Researcher: The target is a DUF4878 domain-containing protein from Bacteroidales, possibly just one domain of it, and the binder is a nanobody.

Target: MTRPTILTWLLSVCMSISVTTSCGTDTQANKEQSKPLPPLITKEQIKEIYSLYIQKDYAAYADEMLSCDDKPESYKRQIAILLEQHATEHAEEEGNVTGFEVNTIKPQANGQAAEVYLNITYANGNTEEIQLLFIHDGLRWRLR

Starting design: EVQLVESGGGLVQAGGSLRLSCVASGITLNDGISAWYRQPPGNERDWVATILGKATLYADSVKGRFTVSRDNAKNTLYLQMNSLEPEDTATYYCWDNWNEIWGQGTLVTVSS

How does it sit?

Modeller: All structures and binding effects here are computed, not measured. Numbering runs sequentially along each chain, without an antibody scheme. The binder's framework Trp47 and CDR2 residues Thr50, Leu52, Ala55 and Leu57 lie along a target helix, covering Gln78, Leu82, Leu83, Gln85 and His86. Binder Lys54 forms a salt bridge with target Glu93. From CDR3, Asn97 hydrogen-bonds to target Ser67, and Glu100 pairs with target Arg144.

Researcher: What happens in the first trial, with binder Lys54 to Arg and Asn97 to Ser?

Modeller: The pair is predicted to be very harmful. No reliable binding arrangement emerges. Arg keeps the charge that attracts target Glu93 but changes its shape, while the shorter Ser may not reach Ser67. Either could be responsible.

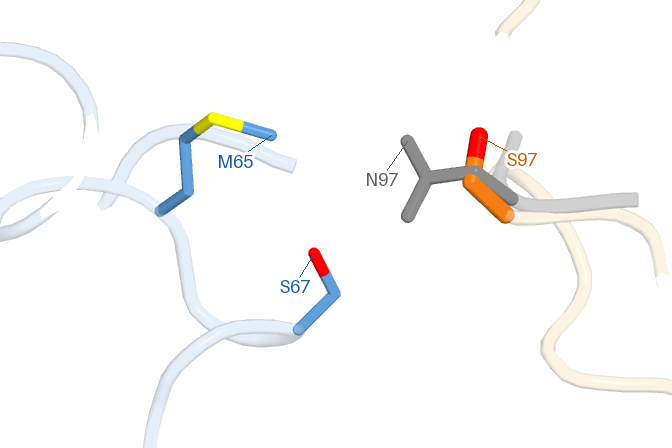
Asn97 to Ser near target Met65 and Ser67, with the old side chain gray, the new one orange and target residues blue. These views use one predicted model apiece and draw its polar contacts as dashes; the text goes by what most predictions agree on, which may be fewer bonds.

Researcher: And Asn97 to Phe with Trp98 to Asp, both in CDR3?

Modeller: They are predicted to destabilize the complex greatly, leaving its geometry uncertain. Phe cannot replace Asn's hydrogen bond to target Ser67. Asp puts a charge where Trp brushes target Gln131, Leu133 and Arg144, which may suit the leucine poorly.

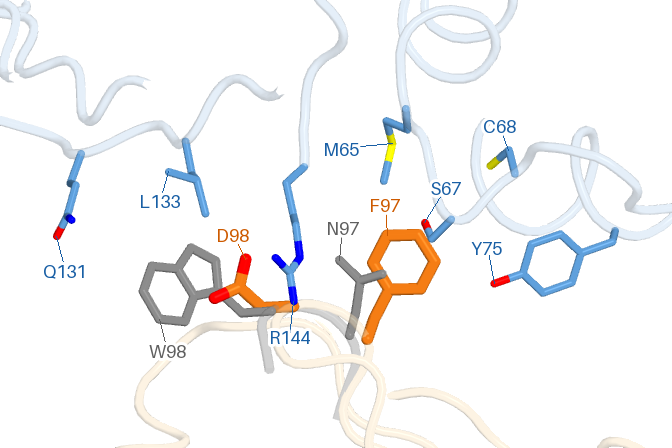
Asn97 to Phe and Trp98 to Asp, with target Ser67, Gln131, Leu133 and Arg144.

Researcher: What about Asp31 to Asn in CDR1 and Asn99 to Tyr in CDR3?

Modeller: These are predicted to be harmless, but bring no gain, so the starting sequence remains the working design. The binder shifts, position 31 has no lasting contact either way, and Tyr99 lacks Asn's faint touch on target Arg144.

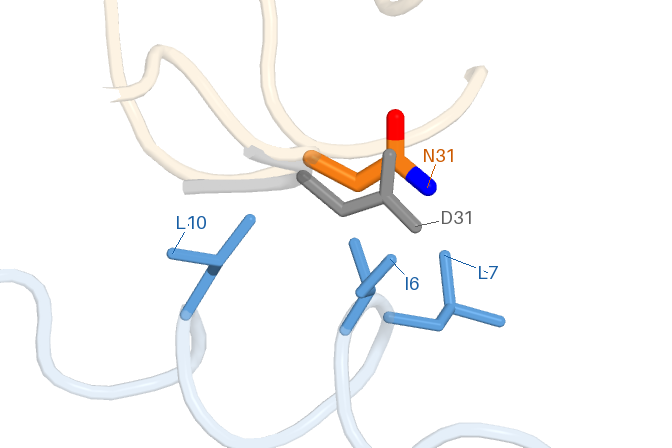
Asp31 to Asn near target Ile6, Leu7 and Leu10.

Researcher: How do Thr50 to Val and Ile51 to Lys fare in CDR2?

Modeller: They are predicted to be severely harmful. Thr50 rests on target Leu82 and Ile51 grazes it, whereas the variant cannot be placed with confidence. Val removes a hydroxyl, and Lys may disrupt hydrophobic packing within the nanobody, but the effects cannot be separated.

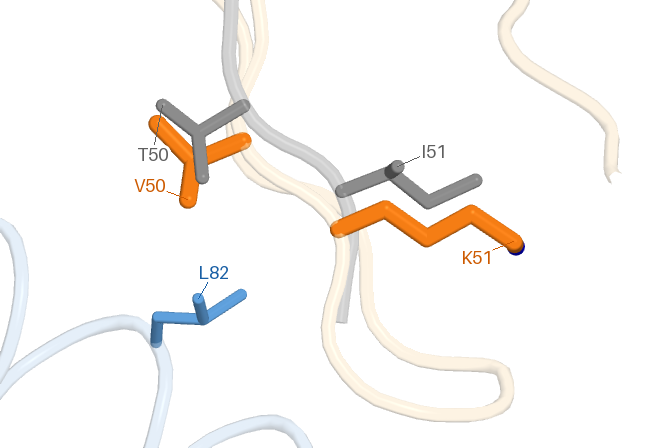
Thr50 to Val and Ile51 to Lys beside target Leu82.

Researcher: Take Ile33 to Leu in CDR1, with Leu52 to Lys.

Modeller: This trial is predicted to destabilize the complex badly, and yields no dependable structure. Ile33 only skims target Met65, but Leu52 covers Leu82, Leu83 and His86. Burying a charge on that largely hydrophobic patch is a plausible cause.

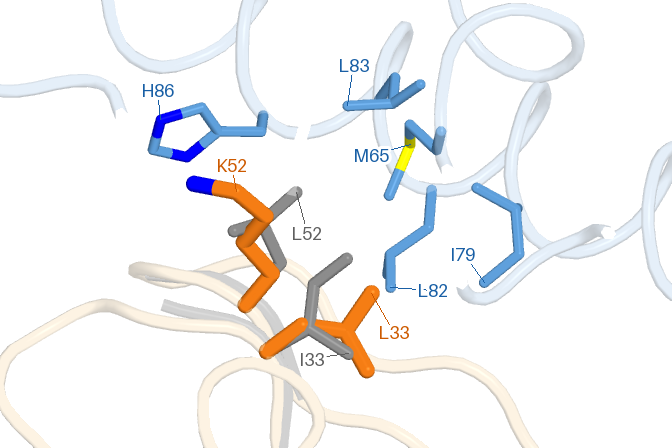
Leu52 to Lys and Ile33 to Leu, with target Met65, Leu82, Leu83 and His86.

Researcher: What of Ile33 to Met with Glu100 to Asp?

Modeller: Together they are predicted to stabilize the complex, and this becomes the working design. As the binder shifts, the flexible Met extends Ile's light contact with target Met65 to Ser67, Ile79 and Leu82. The shorter Asp keeps both the packing and the salt bridge with Arg144. Either may improve the fit.

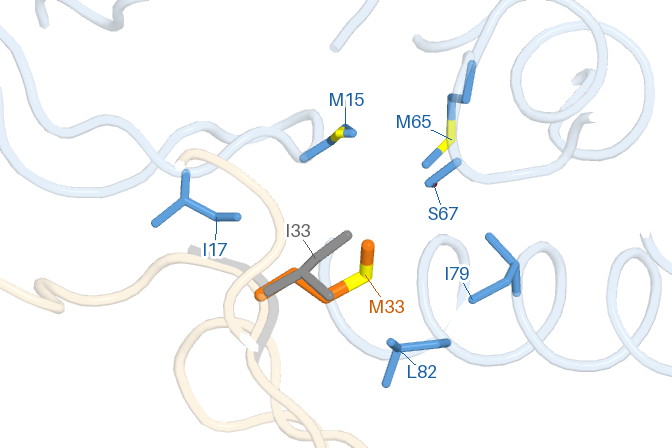
Ile33 to Met among target Met65, Ser67, Ile79 and Leu82.

Researcher: Next, Thr50 to Phe and, in CDR3, Trp95 to Gln?

Modeller: That combination is predicted to be highly harmful, with no convincing docked structure. A Phe ring may crowd the spot where Thr meets target Leu82, while Gln gives up the broad ring that lies against target Ser67.

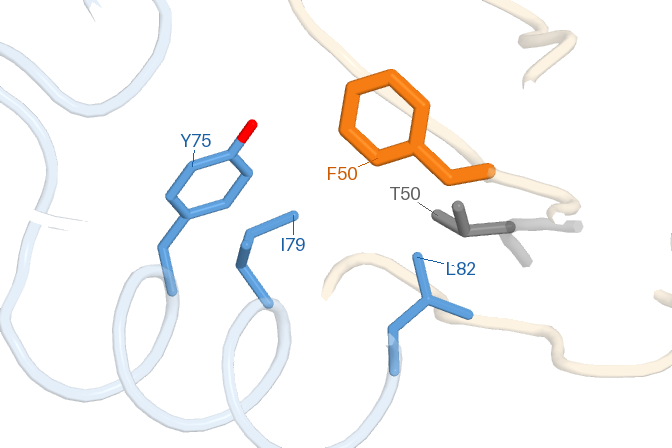
Thr50 to Phe near target Tyr75, Ile79 and Leu82.

Researcher: How about Asp31 to Gly and Leu57 to Tyr?

Modeller: They are predicted to destabilize the complex sharply. The binder's placement becomes unreliable. Asp31 now just grazes target Leu11, while Leu57 sits against Gln78 and Leu82. Tyr may be too bulky there, or Gly may loosen CDR1.

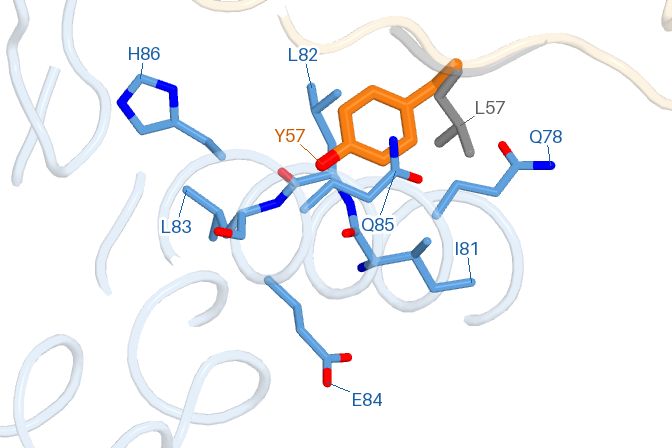
Leu57 to Tyr beside target Gln78, Ile81 and Leu82.

Researcher: And Ser34 to Met in CDR1, with Asn99 to Tyr?

Modeller: This pair is predicted to be helpful and joins the working design. Neither position holds a steady target contact before or after, so any effect is probably indirect: the binder shifts, and its Met33 settles onto target Met65. Tyr99 appeared earlier without benefit, but in a different background, so Met34 cannot take sole credit.

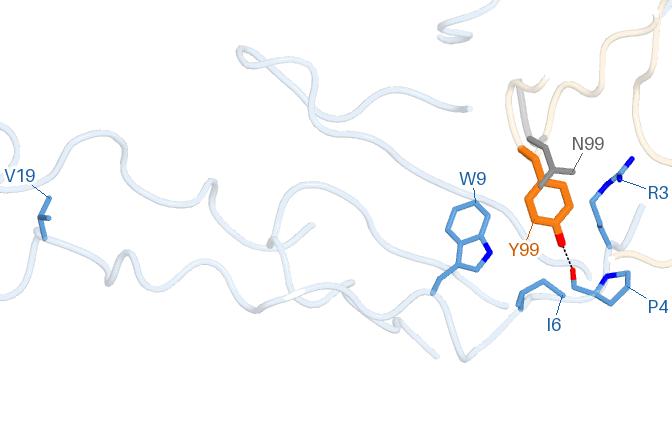
Asn99 to Tyr, with target Arg3, Pro4, Ile6 and Trp9.

Researcher: What do Leu57 to Thr and Tyr58 to Arg do in CDR2?

Modeller: They are predicted to stabilize the complex substantially, and both are carried forward. The binder shifts again. Thr keeps Leu's packing on target Gln78 and Leu82 and adds a hydrogen bond to Gln78, so it seems suited to a spot that is part polar, part greasy. Arg58, like Tyr, only brushes Gln78. Their separate shares are unknown.

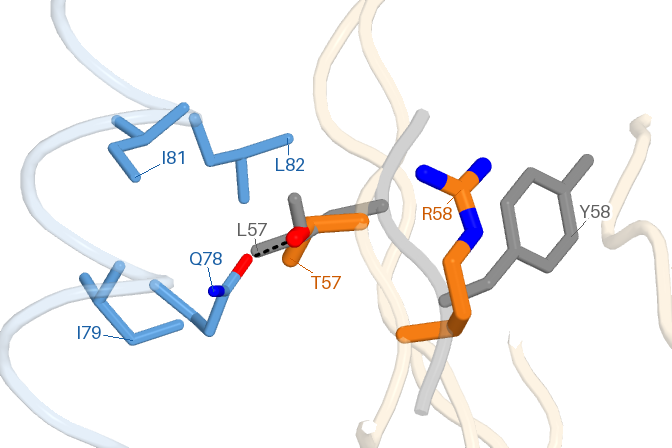
Leu57 to Thr and Tyr58 to Arg near target Gln78 and Leu82.

Researcher: Now Ala55 to Leu with Asn97 to Lys?

Modeller: These are predicted to be very harmful, and no trustworthy complex forms. Ala55 fits against target Gln85 and His86, where Leu may lack room. In the working design, Asn97 lies against target Arg144 and hydrogen-bonds to its backbone, so Lys would bring like charges together.

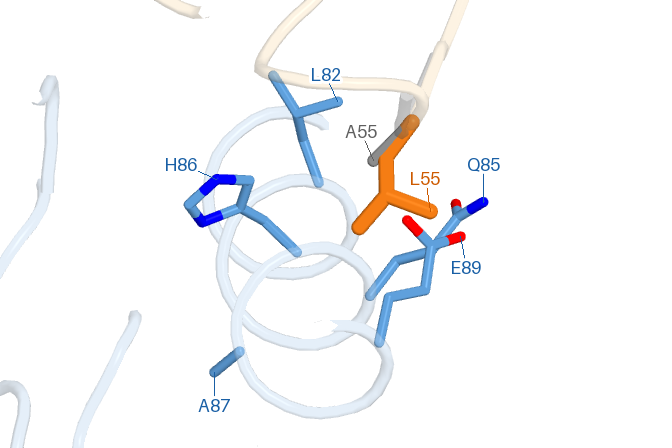
Ala55 to Leu near target Gln85, His86 and Glu89.

Researcher: What about Thr50 to Ile and Ala55 to Ile?

Modeller: The two are predicted to be harmful. Ile50 adds target Tyr75 to its Leu82 contact, Ile55 adds Leu82 and Glu89 to Gln85 and His86, and binder Met33 reaches Ile79. But the binder moves, and its Thr57 no longer packs against Gln78. The added bulk may be displacing CDR2 from a better fit.

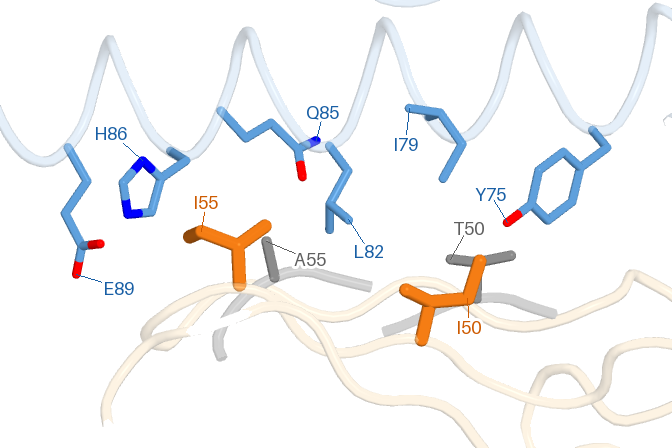
Ala55 to Ile and Thr50 to Ile, with target Tyr75, Leu82, Gln85, His86 and Glu89.

Researcher: And Leu52 to Phe with Asp100 to Leu?

Modeller: They are predicted to destabilize the complex severely. Phe keeps target Leu82 and His86 and picks up Leu83. Leu100 still touches Arg144 but cannot form the salt bridge, and as the binder shifts, its Trp95 leaves Ser67. The lost charge pair is a likely contributor, though Phe may share the blame.

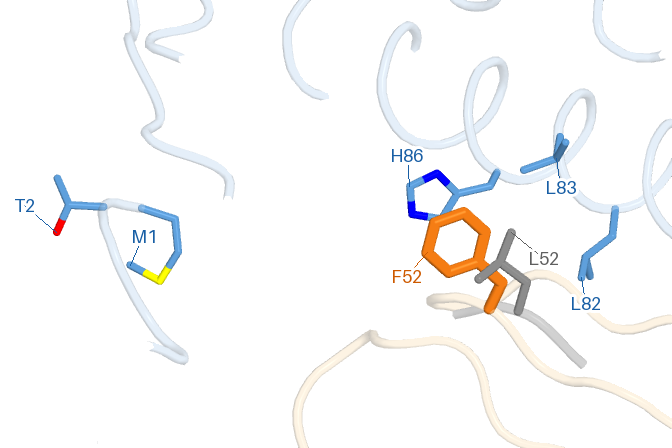
Leu52 to Phe against target Leu82, Leu83 and His86.

Researcher: How do Thr57 to Val and Trp98 to Tyr compare?

Modeller: They are predicted to be harmless, with no advantage, so the working design stands. Val loses the hydrogen bond to target Gln78 but keeps the packing and adds Ile81. Trp98 by now covers target strand residues Gln131, Leu132 and Leu133; Tyr retains Leu133 and hydrogen-bonds to Gln131. Thr's hydrogen bond may be dispensable, or the changes may offset each other.

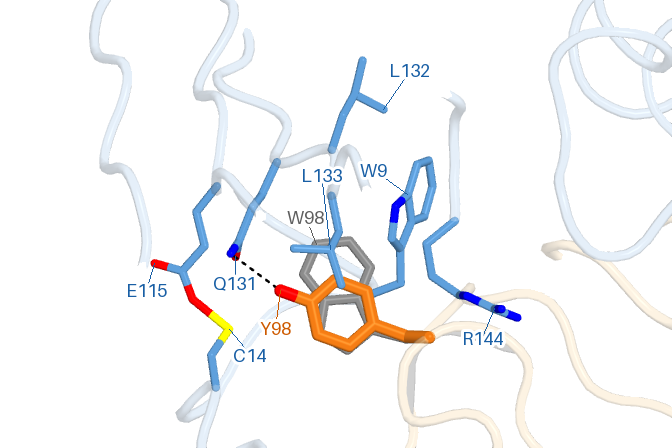
Trp98 to Tyr beside target Gln131, Leu132 and Leu133.

Researcher: What about Asn30 to His in CDR1, with Arg58 to Ser?

Modeller: This trial is predicted to leave the complex about as stable, and is not adopted. With a shift of the binder, His trades Asn's hydrogen bond to target Thr5 for a glancing contact with Leu7. Ser58 brushes Gln78 as Arg does. Neither original side chain looks essential.

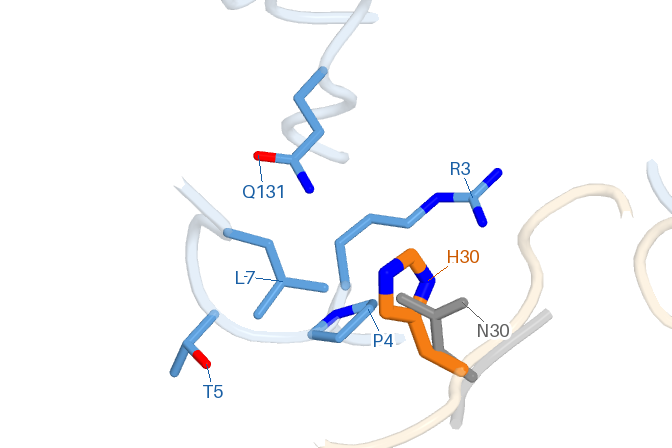
Asn30 to His near target Thr5 and Leu7.

Researcher: Which design comes out best overall?

Modeller: The one carrying Ile33 to Met, Ser34 to Met, Leu57 to Thr, Tyr58 to Arg, Asn99 to Tyr and Glu100 to Asp. It is predicted to form a far more stable complex than the start, with a confidently modelled interface.

Final design: EVQLVESGGGLVQAGGSLRLSCVASGITLNDGMMAWYRQPPGNERDWVATILGKATTRADSVKGRFTVSRDNAKNTLYLQMNSLEPEDTATYYCWDNWYDIWGQGTLVTVSS

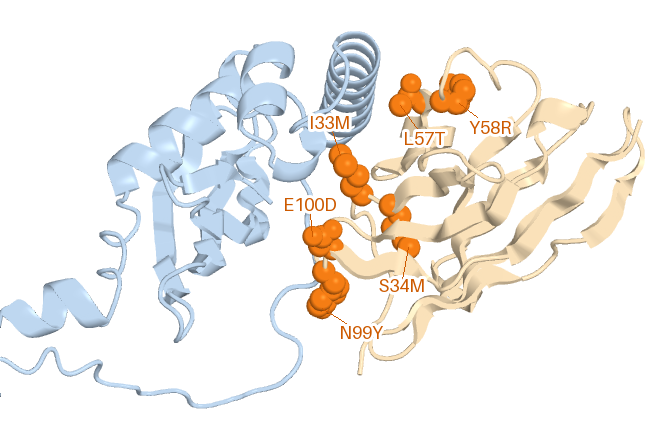
The whole final complex, with the target pale blue, the binder pale orange and side chains that differ from the start as orange spheres.

Researcher: So what does this target want from a binder?

Modeller: The predictions favor a close fit along the target helix from Tyr75 to His86, centred on Leu82. The binder supplies Trp47, a compact Thr50, a hydrophobic Leu52, a small Ala55 and a short, branched Thr or Val at 57. Nearby, its Met33 covers target Met65 and its Trp95 covers Ser67.

In CDR3, they favor an aromatic at 98 over the target's Leu133 strand, and a neutral, polar Asn97 with an acidic residue at 100 to hold target Arg144. Binder positions 30 and 58 look more tolerant.

Because mutations come in pairs, the warnings are inferences: avoid extra bulk at binder positions 50, 55 and 57, positive charge at 51, 52 or 97, and loss of the rings at 95 and 98 or the acid at 100. More contact alone does not make a better predicted binder.